Stepwise replacements in a minibinder against a single-stranded DNA-binding protein

The target was a single-stranded DNA-binding protein from Gammaproteobacteria.

Target sequence: MDIQVEIESNEVTIKSGNSARTGKPYQIREQKAYVTLPGQKYPQNIKVTLDDNAAPYAPGLYTVGPDSFFVGRFEDLQMRLRLVPLAKQVVRAAS

Starting binder: SDEISLAIDILIDAIAQDDQDMFNYGYQKLLAVAPEKADKVLEIKEKAKSIDDEEEAKQAQIKAIAKLA

This is the structural model for those sequences.
Amino acid sequence: MDIQVEIESNEVTIKSGNSARTGKPYQIREQKAYVTLPGQKYPQNIKVTLDDNAAPYAPGLYTVGPDSFFVGRFEDLQMRLRLVPLAKQVVRAAS
Amino acid sequence: SDEISLAIDILIDAIAQDDQDMFNYGYQKLLAVAPEKADKVLEIKEKAKSIDDEEEAKQAQIKAIAKLA
Repeated sequence: MDIQVEIESNEVTIKSGNSARTGKPYQIREQKAYVTLPGQKYPQNIKVTLDDNAAPYAPGLYTVGPDSFFVGRFEDLQMRLRLVPLAKQVVRAAS
Repeated sequence: SDEISLAIDILIDAIAQDDQDMFNYGYQKLLAVAPEKADKVLEIKEKAKSIDDEEEAKQAQIKAIAKLA
């Protein structure tokens, strides 16, 4: 019943912007992933924004880690995906 | 600080792009360096819910959040 997220490649997409206020550039690092939601047959394409200085996720199968969740100002549960490897999974070698 | 300004810029761009994942990334950066400003960002988003026009609500958020830098 776990939410499964697959990373197929360690390739990183750079999302760039410039601050209109300071003129300084910034970059955000993203990876493509595929999520299989409960009750759905086919995976859906999503993006995962990497934490600063984090290494890209290696190819493999993941689930939503507990660090993905934080409590919002109105006592609501909010999230940003932070993946952890699936327990007891066999890491697939990329060819 | 430069870190506060960076987080604010990311938040503004995320709102403009309707990018919730990018917004959450910027919010966590702001929370780490200026928790009081992060709280104000959430208040601004909540107040904007009363604005019916989507583009007007977006611009109101961007303008108010920019003032936190």

All structures and binding effects described here were computed rather than measured.

In the first step, the complex with the binder bearing Leu42Glu was predicted to be tighter than with the parent sequence. Leu42, in helix 3, had packed against target Arg73. Glutamate kept this contact, reached Gly72 and hydrogen-bonded to the Arg73 backbone, which leucine's side chain cannot do. That bond may have outweighed the nearby negative charge of target Asp76. The replacement was kept.

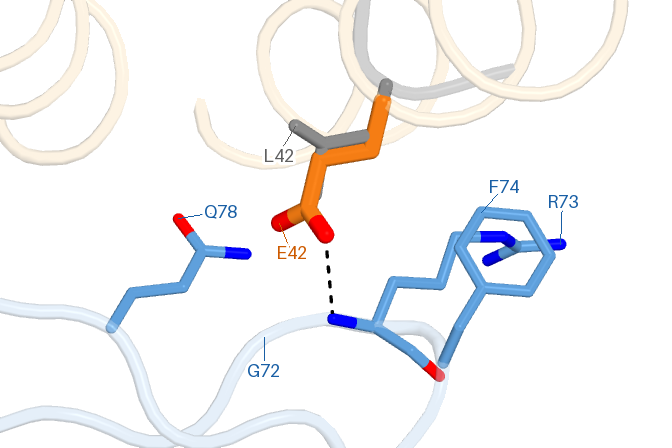
Leu42Glu beside target Gly72, Arg73 and Gln78, with the old side chain gray, the new one orange and target residues blue. Dashes in these pictures mark polar contacts in a single prediction; the description keeps to bonds found in a majority of the models.

Gln28Asp, in helix 2, had a neutral influence on predicted binding and was not kept. Hydrogen bonds to target Arg80 and Arg82 became salt bridges, but the new charge lay near target Asp51, so attraction and repulsion may have canceled.

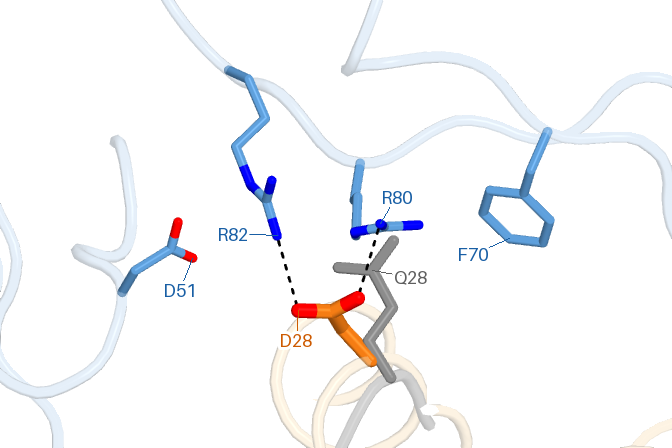
Gln28Asp with target Asp51, Arg80 and Arg82.

With Met22Asn+Asn24Arg, both in helix 2, the modelled association deteriorated, and the pair was dropped. Met22 had packed against target Lys15, Tyr26 and Ile28, and Asn24 had touched Arg80 and bonded to the Met79 backbone. The variant could not be placed reliably, so lost hydrophobic packing and repulsion from Arg80 remained only possible causes.

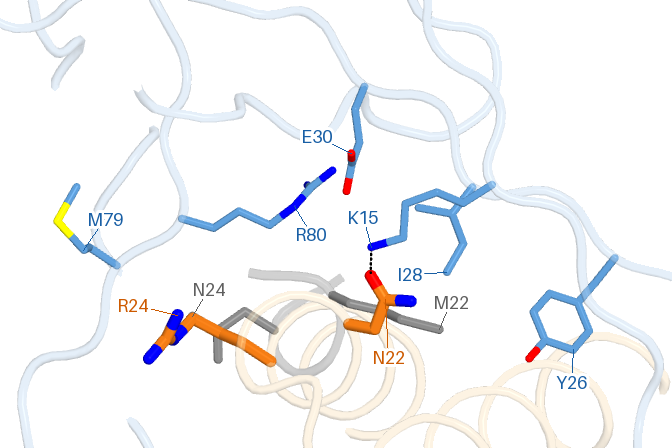
Met22Asn+Asn24Arg with target Tyr26, Ile28, Met79 and Arg80.

Recognition of the target was expected to continue unaltered with Gln17Glu, in helix 1. A hydrogen bond to target Lys15 became a salt bridge, apparently an even exchange, and the parent sequence stayed.

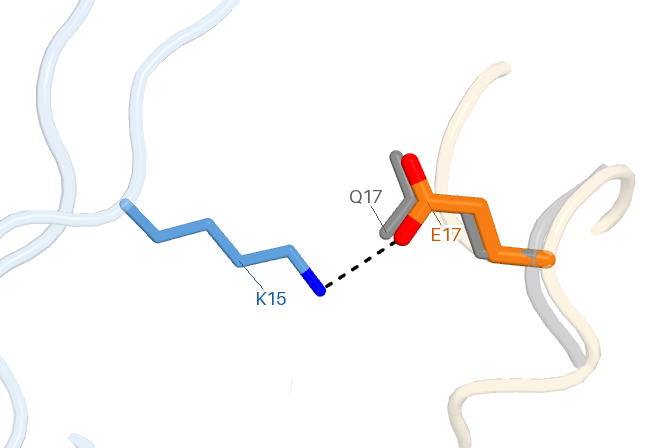
Gln17Glu with target Lys15.

Gln28Phe+Leu31Arg, in helix 2, seemed to help binding in the model and was adopted. Phe28 gave up glutamine's hydrogen bonds to pack against target Phe70 and Arg80, both of which offer flat groups suited to an aromatic ring. Arg31 also reached Phe70, whereas leucine had made no lasting contact. This step alone could not apportion the gain.

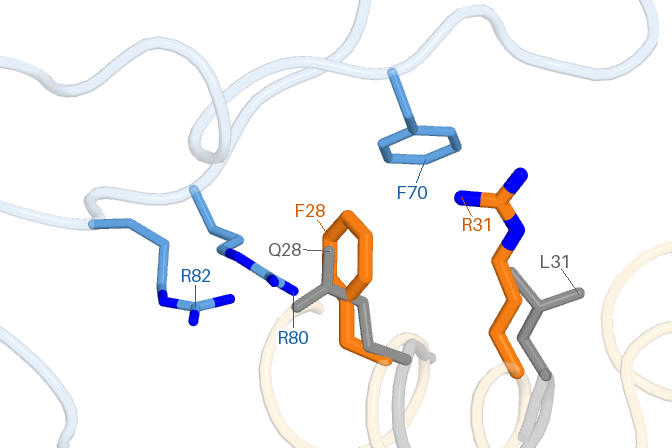
Gln28Phe+Leu31Arg with target Phe70, Arg80 and Arg82.

Asp13Tyr+Glu43Trp+Glu46Tyr was predicted to impair binding severely and was discarded. In helix 1, Asp13 had hydrogen-bonded to target Tyr26 and the Ala20 backbone, while tyrosine only grazed Tyr26. In helix 3, Trp43 traded a salt bridge with target Arg73 for packing on Phe74, which position 46 touched both before and after. Aromatic bulk apparently did not make up for the lost polar bonds.

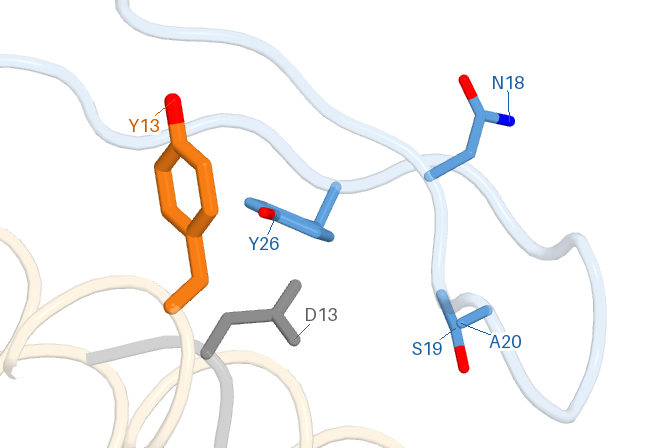
Asp13Tyr with target Ser19, Ala20 and Tyr26.

The complex bearing Asp9Val+Phe28Leu+Glu42Asp was computed to be looser, and the parent sequence was retained. Val9, in helix 1, packed on target Ser19 and Tyr26 but lost aspartate's hydrogen bonds to Ser19 and Thr22 and its salt bridge to Arg21. Leu28 kept phenylalanine's partners. The shorter Asp42 still bonded to the target's Arg73 backbone and touched Phe74, but lost Gly72 and a hydrogen bond that Glu42 had by then formed with Gln78. Any of these changes could have contributed.

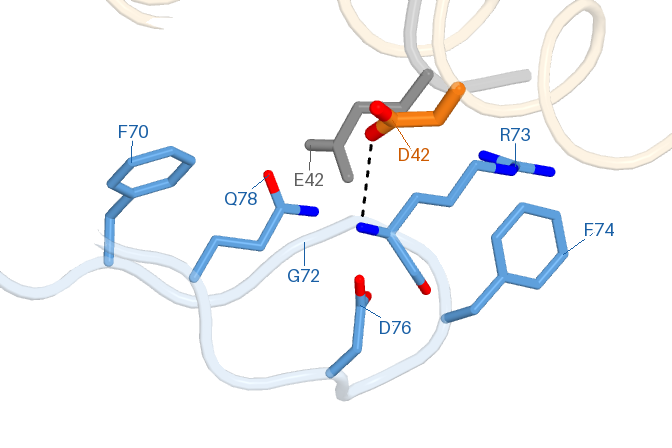
Glu42Asp with target Gly72, Arg73, Phe74 and Gln78.

The next step, Arg31Gln, had no clear influence on modelled binding and was not kept. Glutamine lost the contact with target Phe70 at little apparent cost, suggesting that Phe28 had supplied most of the earlier joint gain.

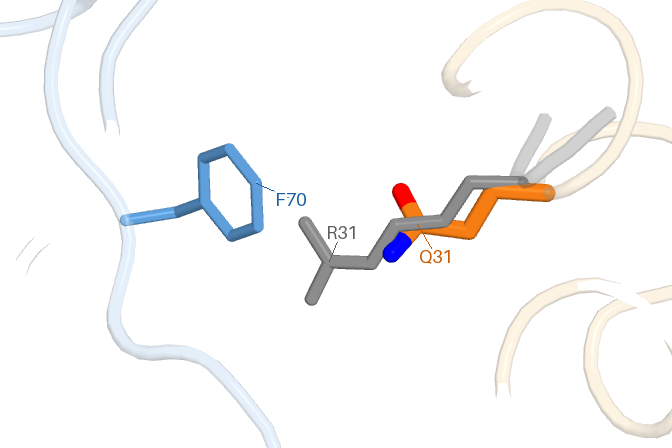
Arg31Gln with target Phe70.

With Tyr25Val+Ala32Asp+Glu46His, the predicted association improved, giving a new parent sequence. In helix 2, Val25 kept tyrosine's packing on target Ile28 and Thr49 but lost its hydrogen bond to Asp52. Asp32, where alanine had made no stable contact, formed salt bridges with target Arg80 and Arg82 despite lying near Asp51. His46 stayed against target Phe74. The new salt bridges were a plausible source of the gain, although no replacement was isolated.

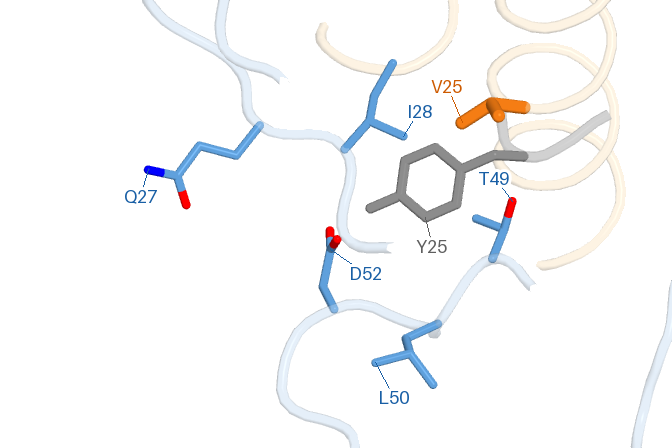
Tyr25Val with target Ile28, Thr49 and Asp52.

Recognition was expected to deteriorate sharply with Phe28Leu+Glu42Val, which was not carried forward. Leu28 still touched target Phe70 and Arg80, though without an aromatic face. Val42 packed on target Arg73 and Phe74 but could not reproduce glutamate's hydrogen bonds to the Arg73 backbone and Gln78. Either loss may have mattered.

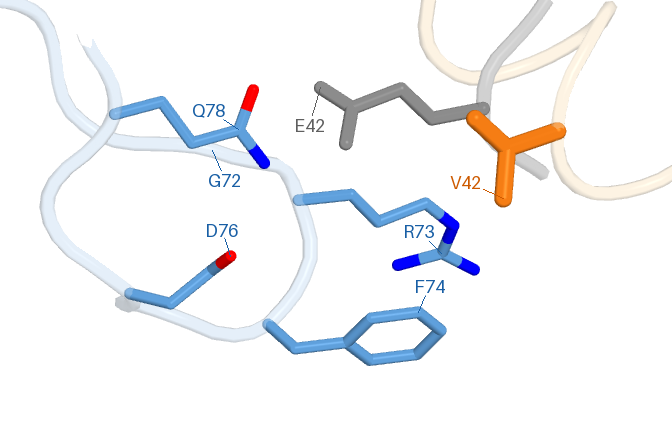
Glu42Val with target Arg73, Phe74 and Gln78.

Val25Tyr+Glu42Leu, which restored two starting residues, seemed to hurt binding in the model and was dropped. Tyr25 regained its hydrogen bond to target Asp52, while Leu42 kept only the packing on Arg73. The result was consistent with the first step, in which glutamate alone had outperformed leucine.

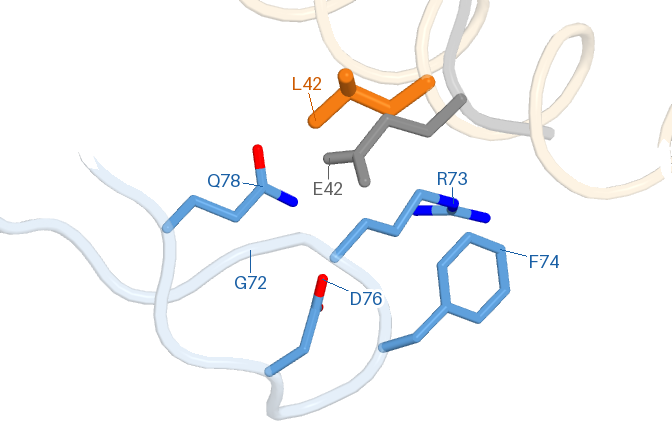
Glu42Leu with target Gly72, Arg73 and Gln78.

Ser5Thr+Phe28Leu+Asp39Ser was predicted to impair binding greatly and was set aside. In helix 1, Thr5 lost serine's hydrogen bond to target Arg21 and only brushed Thr22. Leu28 again kept the ring's partners, and Ser39, in helix 3, hydrogen-bonded to target Arg73 where aspartate had packed. Every variant containing Leu28 had now fared poorly, although always alongside other replacements.

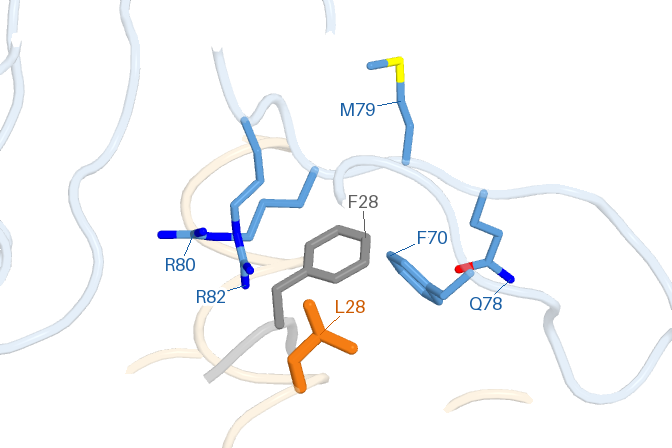
Phe28Leu with target Phe70, Met79 and Arg80.

The complex bearing Phe28Asp alone was computed to be much looser, so phenylalanine stayed. Aspartate formed salt bridges with target Arg80 and Arg82, but abandoned Phe70 and approached Asp51. Having earlier only matched glutamine, it now fell far short of phenylalanine, suggesting that this site valued ring packing above charge pairing. Binder Asp32 may also have made another acid redundant.

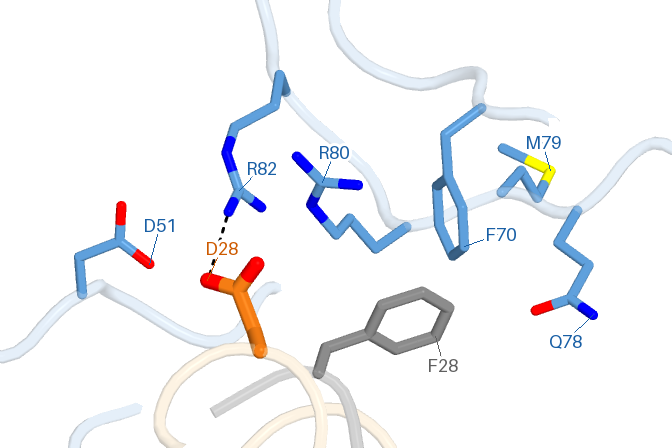
Phe28Asp with target Asp51, Phe70, Arg80 and Arg82.

Asp9Asn strongly disfavored predicted binding and was not kept. Asparagine hydrogen-bonded to target Arg21 and Thr22, but the salt bridge to Arg21 and the hydrogen bond to Ser19 disappeared, as did the bond from binder Ser5 to Arg21. Because the two side chains are nearly the same size, the negative charge was probably what mattered.

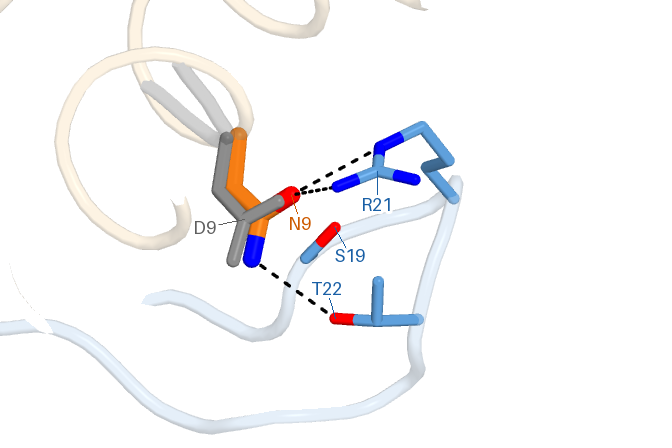
Asp9Asn with target Ser19, Arg21 and Thr22.

With Ile12Gln+Tyr27Arg+Glu42Leu, the modelled association deteriorated markedly, and the parent sequence stood. Position 12, in helix 1, lost a faint contact with target Arg21. In helix 2, Tyr27 had packed against and hydrogen-bonded to target Gln78, which arginine scarcely reached, and Leu42 made no persistent contact. Losing both partners of Gln78 may have loosened this side of the interface.

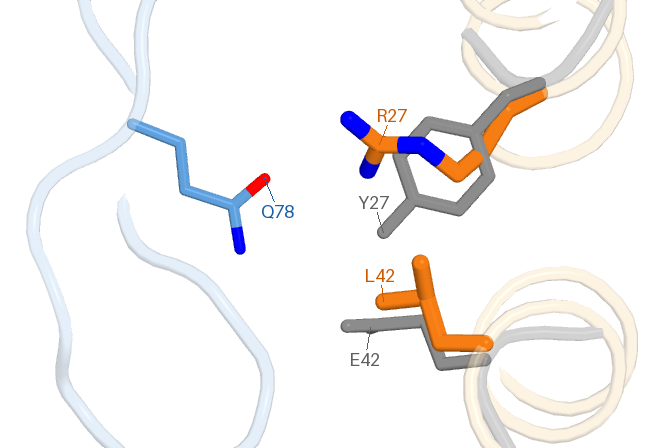
Glu42Leu+Tyr27Arg with target Gln78, with the old binder superimposed on the new pose.

Recognition was expected to worsen greatly with Ile8Arg+Asp39Gly+Glu43Pro, which was also dropped. Ile8, in helix 1, had grazed target Arg21, while Asp39 and Glu43 had engaged Arg73, the latter through a salt bridge. No dependable pose emerged to explain the result. Glycine and proline may have destabilized helix 3, and Arg8 may have repelled Arg21.

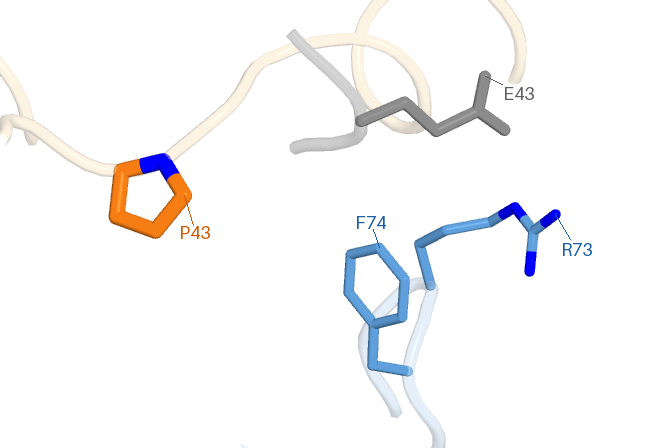
Glu43Pro with target Arg73 and Phe74, with the variant superimposed on the earlier design's pose.

Asp39Ser on its own seemed to help binding in the model and was adopted. Packing against target Arg73 gave way to a hydrogen bond, and binder Arg31 gained a bond to the target's Val71 backbone. The small hydroxyl side chain may have fitted better beside Arg73. The earlier setback with Ser39 therefore probably arose from Thr5, Leu28 or both.

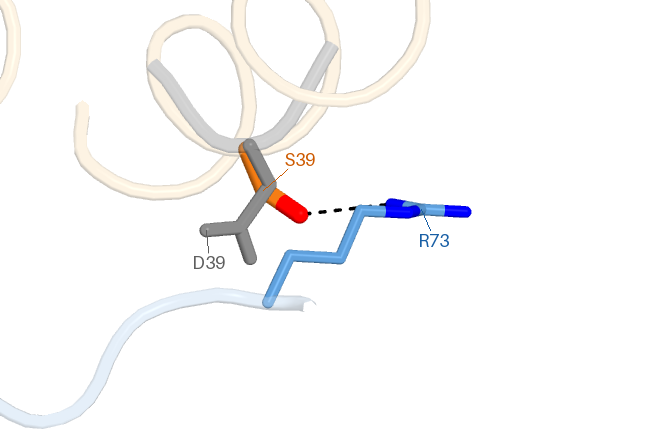
Asp39Ser with target Arg73.

Ile8Val+Ile12Val+Ala66Ser was predicted to improve binding and was carried forward. Val8 packed against target Arg21, which isoleucine had only skimmed, while position 12 and position 66, in helix 4, remained at the fringe of that residue. Smaller side chains may have accommodated the arginine better, but the contacts explained little.

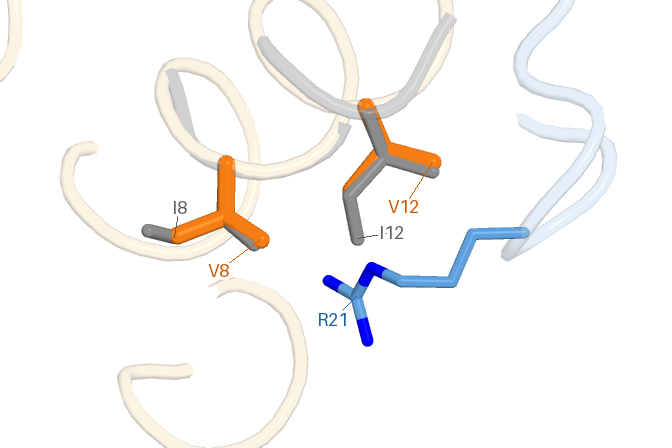
Ile8Val+Ile12Val with target Arg21.

The complex bearing Val25Ala+Ala69Val was computed to be looser, and the pair was not kept. Ala25 still touched target Ile28 but no longer reached Thr49, and binder Tyr27 lost its hold on Gln78. Position 69, at the binder's C terminus, was marginal to target Arg21 either way. Reduced packing at position 25 was the likelier cause, though it was not isolated.

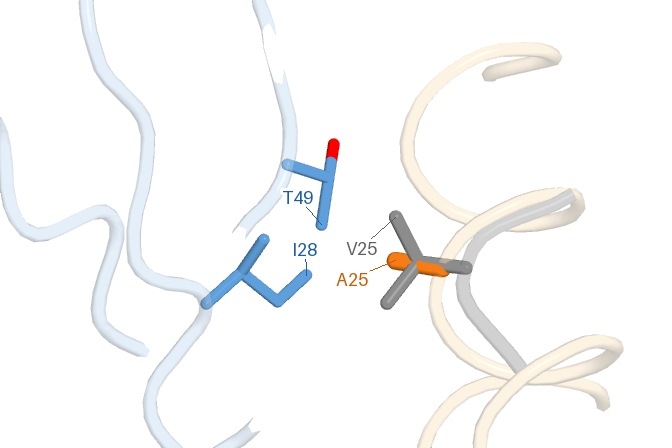
Val25Ala with target Ile28 and Thr49.

The best design carried Ile8Val+Ile12Val+Tyr25Val+Gln28Phe+Leu31Arg+Ala32Asp+Asp39Ser+Leu42Glu+Glu46His+Ala66Ser. It was predicted to bind far better than the starting binder, with a confidently modelled interface.

Final binder: SDEISLAVDILVDAIAQDDQDMFNVGYFKLRDVAPEKASKVEEIKHKAKSIDDEEEAKQAQIKAISKLA

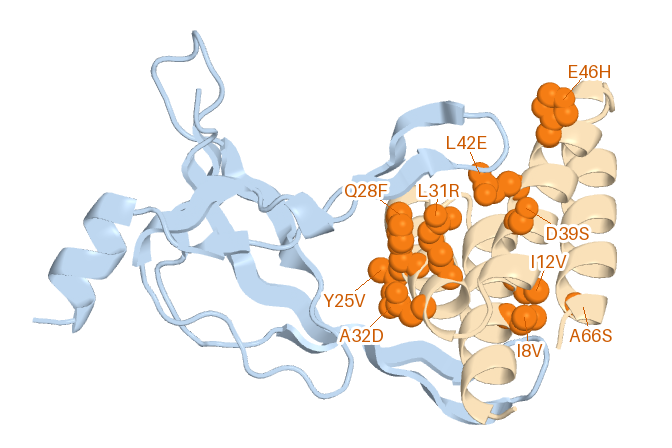
The final complex, with the target pale blue, the binder pale orange and side chains that differ from the start shown as orange spheres.

Overall, the predictions favored a binder that engaged the target's arginines with each of its first three helices. Single replacements gave the firmest evidence. They supported a negative charge at position 9 against target Arg21, an aromatic ring at 28 against Phe70 and Arg80, a small hydrogen-bonding serine at 39 against Arg73, and a glutamate at 42 reaching the Arg73 backbone and Gln78.

Combined replacements gave weaker support for binder Asp13 and Met22 against target Tyr26, valine at 25 against Ile28 and Thr49, Tyr27 against Gln78, acids at 32 and 43 against Arg80 and Arg73, and compact residues at 8 and 12 near Arg21. Binder positions 17 and 31 tolerated the polar alternatives tried. The predictions argued against neutralizing Asp9, giving up the ring at 28 or placing an aliphatic residue at 42, and, less certainly, against bulk at 13 and glycine or proline in helix 3. An added salt bridge was not in itself enough to improve predicted binding.